Researcher: The target is the copper homeostasis protein CutC homolog from Fructilactobacillus, or possibly one domain of it.

Its sequence is: MTIIEPMVSKFREVPVELENAKVKIAIEQEMMTPSRGFIAEACKYAHEKKRSLDVLISSNNDTNTFNDSEIKIMEDDLFQCQELGVDGVIIGAHKIDLEAMETLMAAAGGMQLYFSPAFDHIIEKDWTDALNWIDNNNFAGVVASTRLDHLNEKMKNYQNLQLIPFTETKDELEKLQSSIKPTIIINKK

The starting 65-residue minibinder is: GVIFRLRFFRFGINVLVYITEDGRIFVYPLDPDAELTEEERRRIIERFLANYRRYVALERRRRRR

Modelled complex:
Amino acid sequence: MTIIEPMVSKFREVPVELENAKVKIAIEQEMMTPSRGFIAEACKYAHEKKRSLDVLISSNNDTNTFNDSEIKIMEDDLFQCQELGVDGVIIGAHKIDLEAMETLMAAAGGMQLYFSPAFDHIIEKDWTDALNWIDNNNFAGVVASTRLDHLNEKMKNYQNLQLIPFTETKDELEKLQSSIKPTIIINKK
Amino acid sequence: GVIFRLRFFRFGINVLVYITEDGRIFVYPLDPDAELTEEERRRIIERFLANYRRYVALERRRRRR
Repeated sequence: MTIIEPMVSKFREVPVELENAKVKIAIEQEMMTPSRGFIAEACKYAHEKKRSLDVLISSNNDTNTFNDSEIKIMEDDLFQCQELGVDGVIIGAHKIDLEAMETLMAAAGGMQLYFSPAFDHIIEKDWTDALNWIDNNNFAGVVASTRLDHLNEKMKNYQNLQLIPFTETKDELEKLQSSIKPTIIINKK
Repeated sequence: GVIFRLRFFRFGINVLVYITEDGRIFVYPLDPDAELTEEERRRIIERFLANYRRYVALERRRRRR
């Protein structure tokens, strides 16, 4: 049975989507880190309903690479999420800079880590190196929207790492539930 | 008192896991109909402990200054 995790961009959608969410909800703002106030209130509402909250962490929405200042912004966003009691964060980069990612993972502290849809930009020949690194660093899953059949087969080698399809359309949502049958799908609203 | 807690979904079950100052770990299913095998419970605790270690490492860095 596939669980649907709605991903919303406006706080007023949070109470509405929590009526339907069985497990958790995700939030973002223009595919970047939401404001502190949005995170705080979403976390409060989700926890009152016994749901968990995932937050997208990104300092730009144009590329899946980040300069030093953008990494620093994301580090501070992670500290805020931890302070506010966020359960998980969705974070990642097209090119895995090991030092930068170690800084971000350290800032995430005890929160669950999910690799972001930036994974869609990693070419298949690089998947083994990327997935090995992701698995070895205790990520709980990879969020992706492209090449899902191939990625699903590849990730069968990673027993502790979930594939989390990311989709915006009802047609794809229904197709995924019958084809690769993932445990959970993020549905961007 | 509780020193660290985590809510997450695994094995089709939504759980709250926490650790107290005396080192005991509690797994609390948030779904009323949830059933956990002993193996599933053990693997949930393993996931929780991985996150807890990262939490402890961060807290130690904050205290060194």

What is the site like?

Modeller: It spans target helices, strands and loops. The binder's first strand lies against target H47, D87 and Q112, while its helix meets the target loops around G109 and N138. All structures and binding effects here are computed, not measured.

Researcher: If the binder carries R to Y at position 62, does binding get stronger?

Modeller: No, predicted binding stays about the same. Arginine on the binder's helix grazes target F79 and Q82. Tyrosine rests against F79 without evident benefit, so the parent sequence keeps arginine.

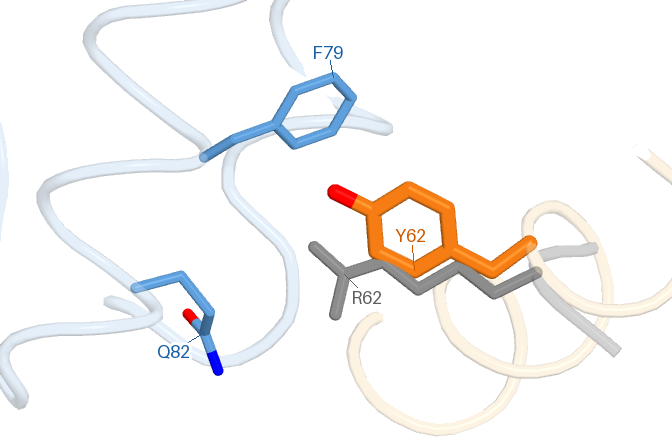
R to Y at position 62 near target F79 and Q82, with the old side chain gray, the new orange and target residues blue. The close-ups each come from a single predicted structure, whose polar contacts are dashed; the discussion ignores those that don't recur across predictions.

Researcher: What is your verdict on A to I at position 50: help, hindrance or neither?

Modeller: A predicted help, and this design becomes the parent sequence. Both helix residues contact target N138, but the larger isoleucine may fit against that loop more fully. Binder L58 also gains contact with target F79.

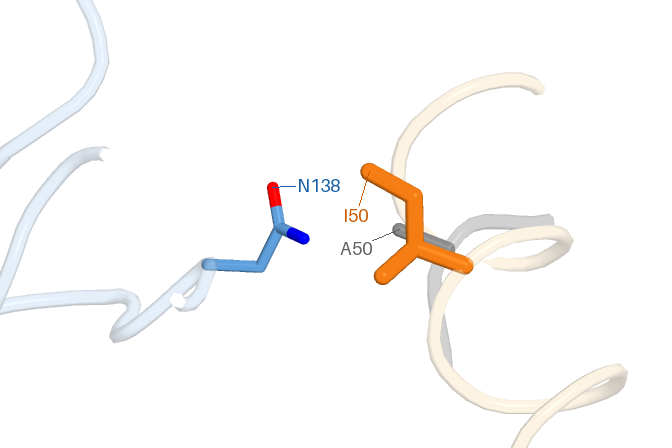
A to I at position 50, beside target N138.

Researcher: Is N to P at position 14 neutral for binding?

Modeller: No, it is predicted to be detrimental, so asparagine stays. Proline in the second strand still touches target V23 but cannot donate asparagine's hydrogen bond to the target K50 backbone. Binder R54 also loses its bonds to the backbone of target G109 and M111, which may add to the cost.

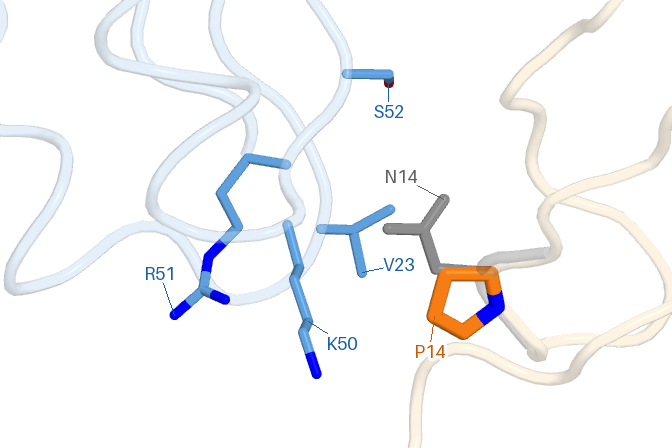
N to P at position 14, with target V23, K50, R51 and S52.

Researcher: Is the design with F to E at position 9 and R to L at position 64 a stronger binder?

Modeller: Yes, it is modelled as stronger, and both substitutions carry forward. In the first strand, phenylalanine lies against target I3, V23 and T183; glutamate meets V23 and K24 and hydrogen-bonds to Q162. Helix position 64 makes no lasting contact either way. That suggests glutamate matters more, though neither substitution is tested alone.

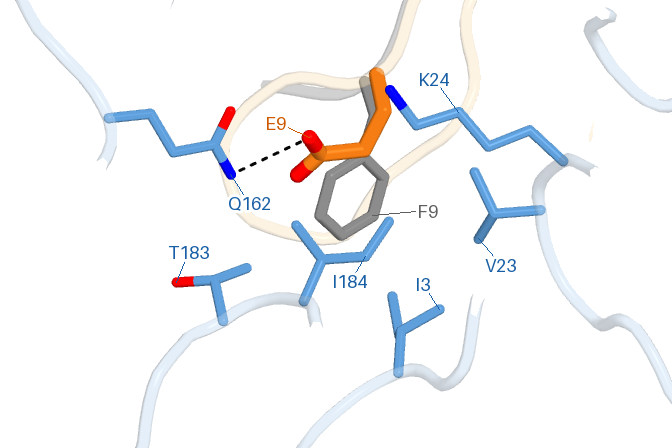
F to E at position 9, with target I3, V23, K24, Q162 and T183.

Researcher: With G to A at position 12 and Y to W at position 55, would binding strengthen?

Modeller: No, it is expected to weaken greatly, and both are dropped. The binder's loop glycine skims target I3, V23 and T183, and its helix tyrosine skims G109 and G110. The new design cannot be placed reliably, so contacts cannot explain the loss.

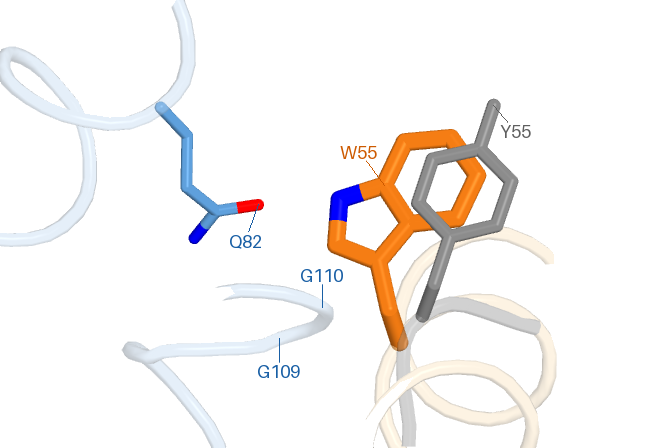
Y to W at position 55, overlaid on the parent's pose, with target Q82, G109 and G110.

Researcher: Do L to V at position 6 and L to I at position 58 help, hinder or neither?

Modeller: They hinder predicted binding, so both leucines stay. Binder L6 rests on target D87, which the shorter valine hardly reaches. On the helix, isoleucine keeps target F79 but trades G109 for A106. Either substitution could be responsible.

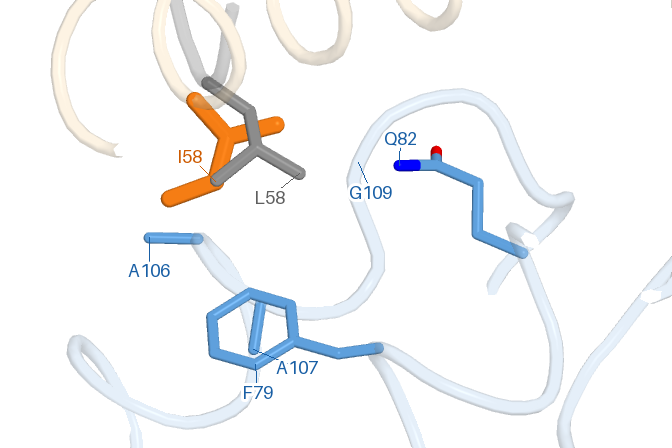
L to I at position 58, with target F79, A106 and G109.

Researcher: Is L to I at position 6 with F to A at position 8 a neutral change?

Modeller: No, it is computed to be very detrimental and is discarded. Binder position 6 shifts from target D87 to Q112, while alanine loses most of phenylalanine's contact with Q112. Hydrogen bonds to target Q162 and S52 also vanish, suggesting that the pair unsettles the binder's strands.

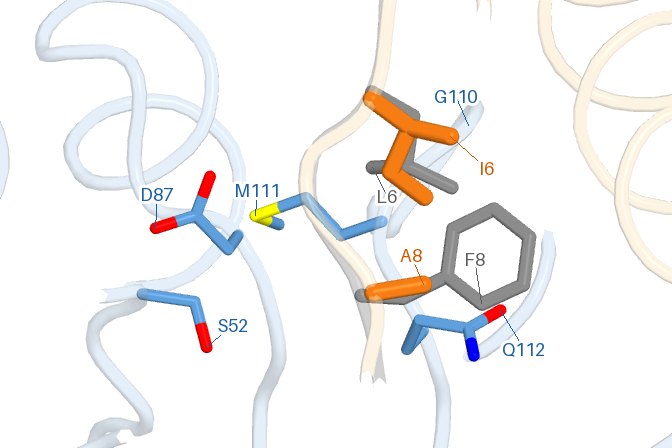
L to I at position 6 and F to A at position 8, with target S52, D87 and Q112.

Researcher: Does the design with R to Y at position 47 and L to N at position 58 bind more strongly?

Modeller: No, it is predicted to be far weaker, and the parent sequence stands. Binder R47 contacts target Q112 and A140 and hydrogen-bonds to the backbone of N138 and F139; tyrosine only lies against N160. Asparagine at 58 keeps target G109 but loses F79. Both the polar and the hydrophobic loss may contribute.

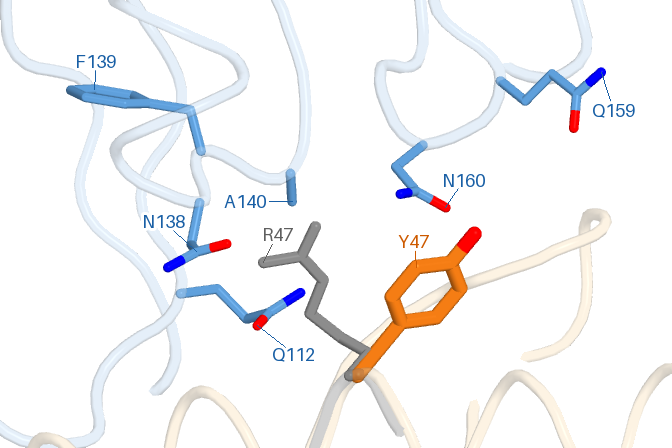
R to Y at position 47, with target Q112, N138, F139, A140 and N160.

Researcher: If the binder carries R to G at position 63, does it bind more tightly?

Modeller: No, modelled binding is about the same, and arginine stays. Neither residue at this helix position holds the target steadily. Binder L58 loses target F79, apparently at little cost.

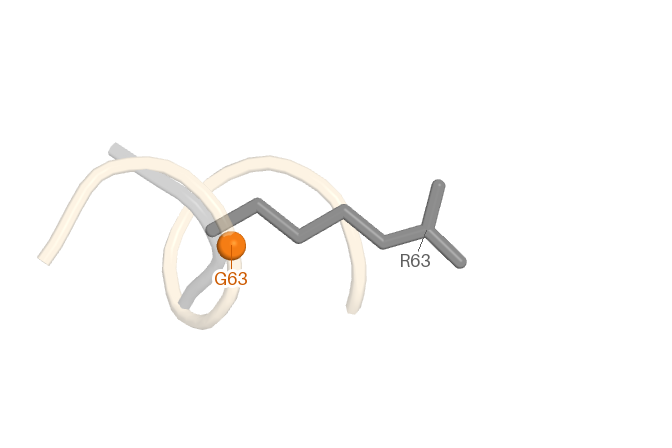
R to G at position 63, with no target residue close enough to draw.

Researcher: How do you judge R to Y at position 7: help, hindrance or neither?

Modeller: A help to predicted binding, giving a new parent sequence. Arginine in the first strand contacts target H47 and D87. Tyrosine keeps both, adds K50, R51 and S52, and hydrogen-bonds through its backbone to D87. An uncharged ring plausibly suits this partly basic patch better. Binder R5 and G12 also gain hydrogen bonds to target H47 and K22, although binder N14 loses its bond to K50.

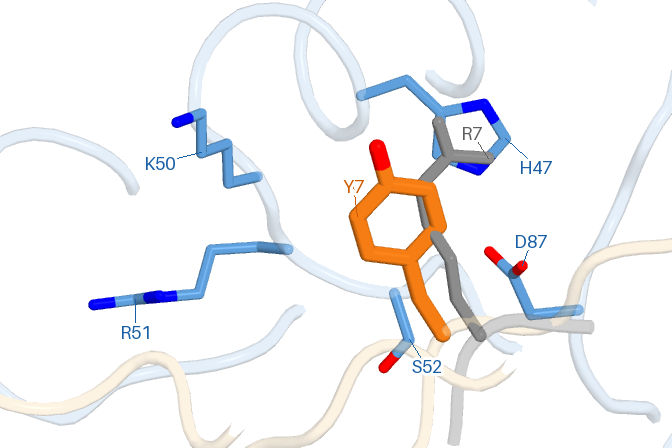
R to Y at position 7, with target H47, K50, R51, S52 and D87.

Researcher: Is P to N at position 29 neutral?

Modeller: Yes, neutral in the prediction, and it is not adopted. Neither residue at this third-strand position has a stable target contact. The bond from binder G12 to target K22 disappears, so it seems dispensable.

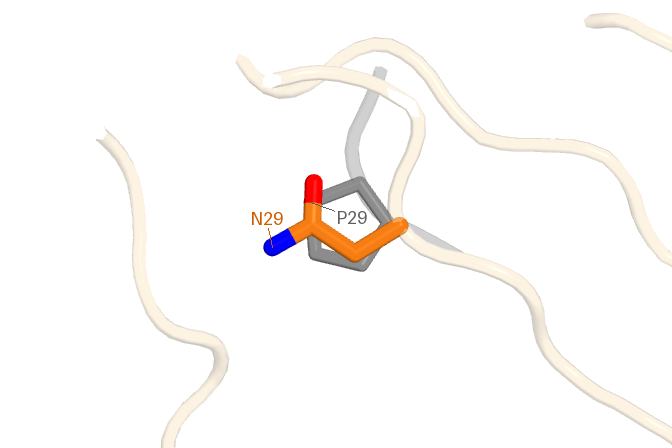
P to N at position 29, with no target residue near enough to show.

Researcher: Is the design with F to P at position 11 and I to Q at position 13 a stronger binder?

Modeller: No, it is expected to be much weaker, and neither is kept. Binder F11, in a loop, only brushes target T183, and I13, in the second strand, brushes target I3. No dependable binding arrangement emerges afterward. The pair may disturb the binder's turn, but that is conjecture.

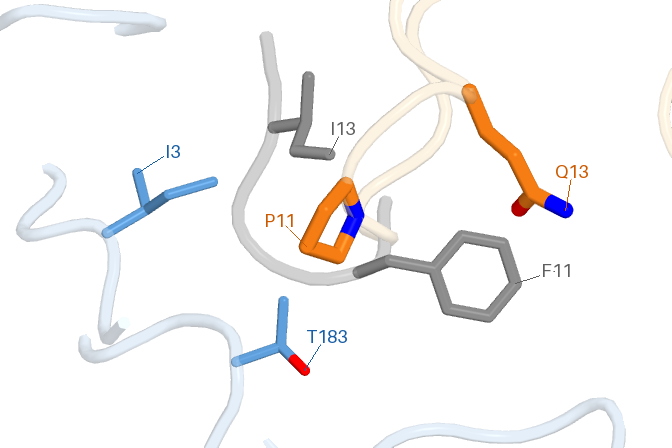
F to P at position 11 and I to Q at position 13, with target I3 and T183.

Researcher: Would L to Q at position 30 strengthen binding?

Modeller: No, predicted binding falls sharply, so leucine stays. This loop leucine leans on target K50, which glutamine scarcely reaches, and binder Y7 loses target K50 and R51. Leucine may cover the lysine's nonpolar stem and help seat the tyrosine.

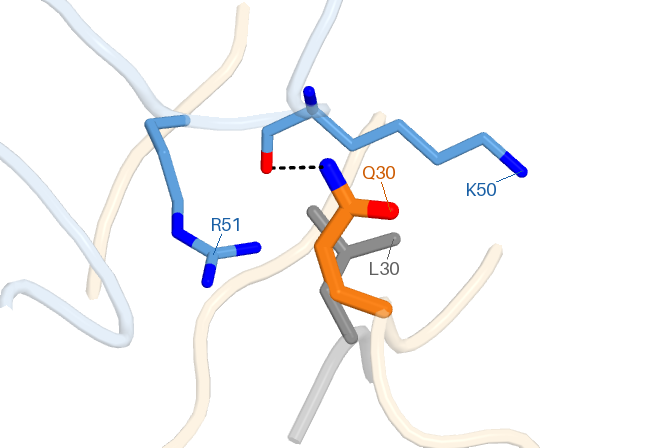
L to Q at position 30, with target K50 and R51.

Researcher: Is L to M at position 6 a help, a hindrance or neither?

Modeller: A computed hindrance, so it is dropped. Leucine sits against target D87 and Q112, whereas methionine only grazes them, and neighbouring binder Y7 loses target R51 and D87. Both side chains are hydrophobic, so leucine's shape probably matters.

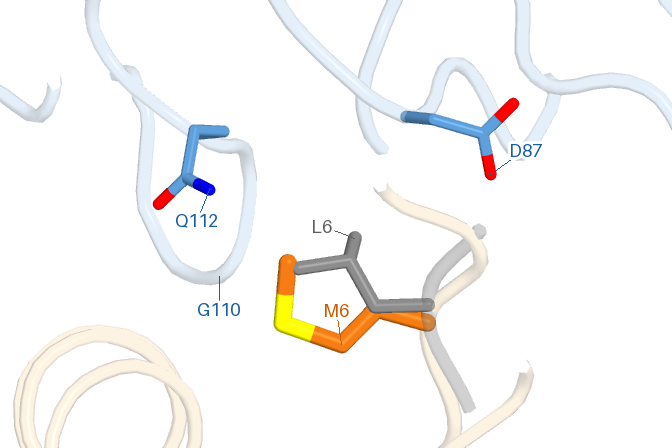
L to M at position 6, with target D87, G110 and Q112.

Researcher: Is N to T at position 51 neutral for binding?

Modeller: No, it is modelled as detrimental, and asparagine remains. Both helix residues touch target G110 and hydrogen-bond to Q112, but threonine's packing moves from Q112 to M111. Binder F8 also loses Q112, so a looser fit around that glutamine may be the cause.

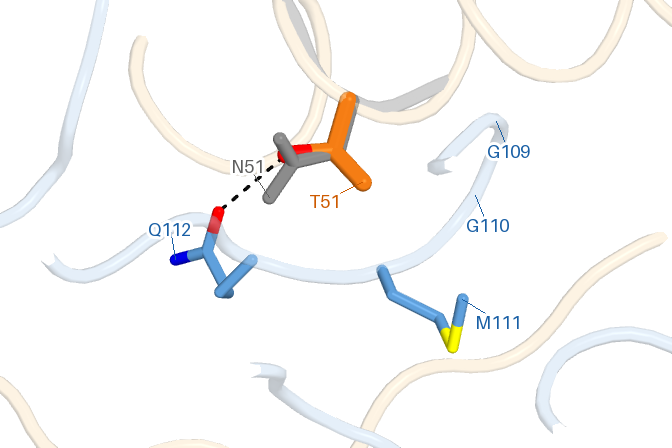
N to T at position 51, with target G110, M111 and Q112.

Researcher: Does R to S at position 43 make a stronger binder?

Modeller: No, it is predicted to bind about as well, and the parent sequence is unchanged. Arginine reaches from the helix to hydrogen-bond with the target Q159 backbone, while serine makes no lasting contact. That bond appears to add little.

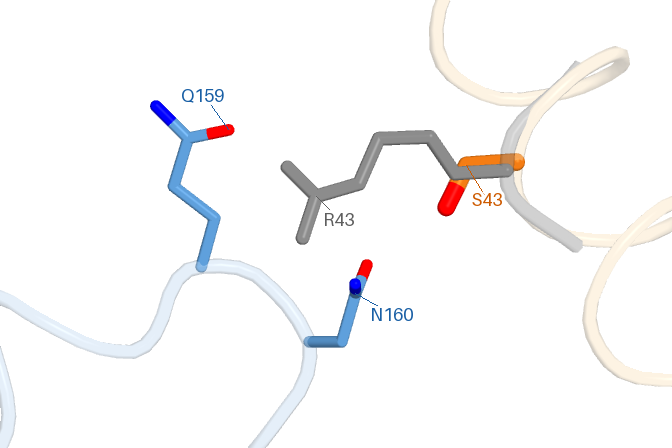
R to S at position 43, with target Q159 and N160.

Researcher: Which design is best overall?

Modeller: The one carrying Y7, E9, I50 and L64, predicted to bind far better than the start.

Its sequence is: GVIFRLYFERFGINVLVYITEDGRIFVYPLDPDAELTEEERRRIIERFLINYRRYVALERRRRLR

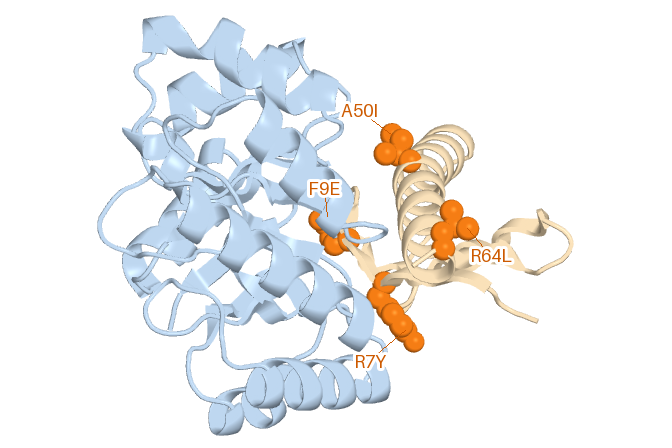
The final complex, with the target pale blue, the binder pale orange and side chains that differ from the start as orange spheres.

Researcher: What does this target want from a binder?

Modeller: Along the binder's strands and loops, the predictions favor tyrosine at 7 and leucine at 30 around target K50, and leucine at 6 against target D87 and Q112. Glutamate at 9 toward target Q162 and phenylalanine at 8 on Q112 also look useful, though only paired substitutions support them.

On the binder's helix, they favor isoleucine over alanine at 50, beside target N138, and asparagine at 51 on Q112. The best design also retains arginines at 47 and 54, which hydrogen-bond to target loop backbones, and leucine at 58 by target F79, though none is tested alone.

The predictions disfavor proline at 14, glutamine at 30, methionine at 6 and threonine at 51, and the paired substitutions suggest caution around the binder's turn at 11 to 13.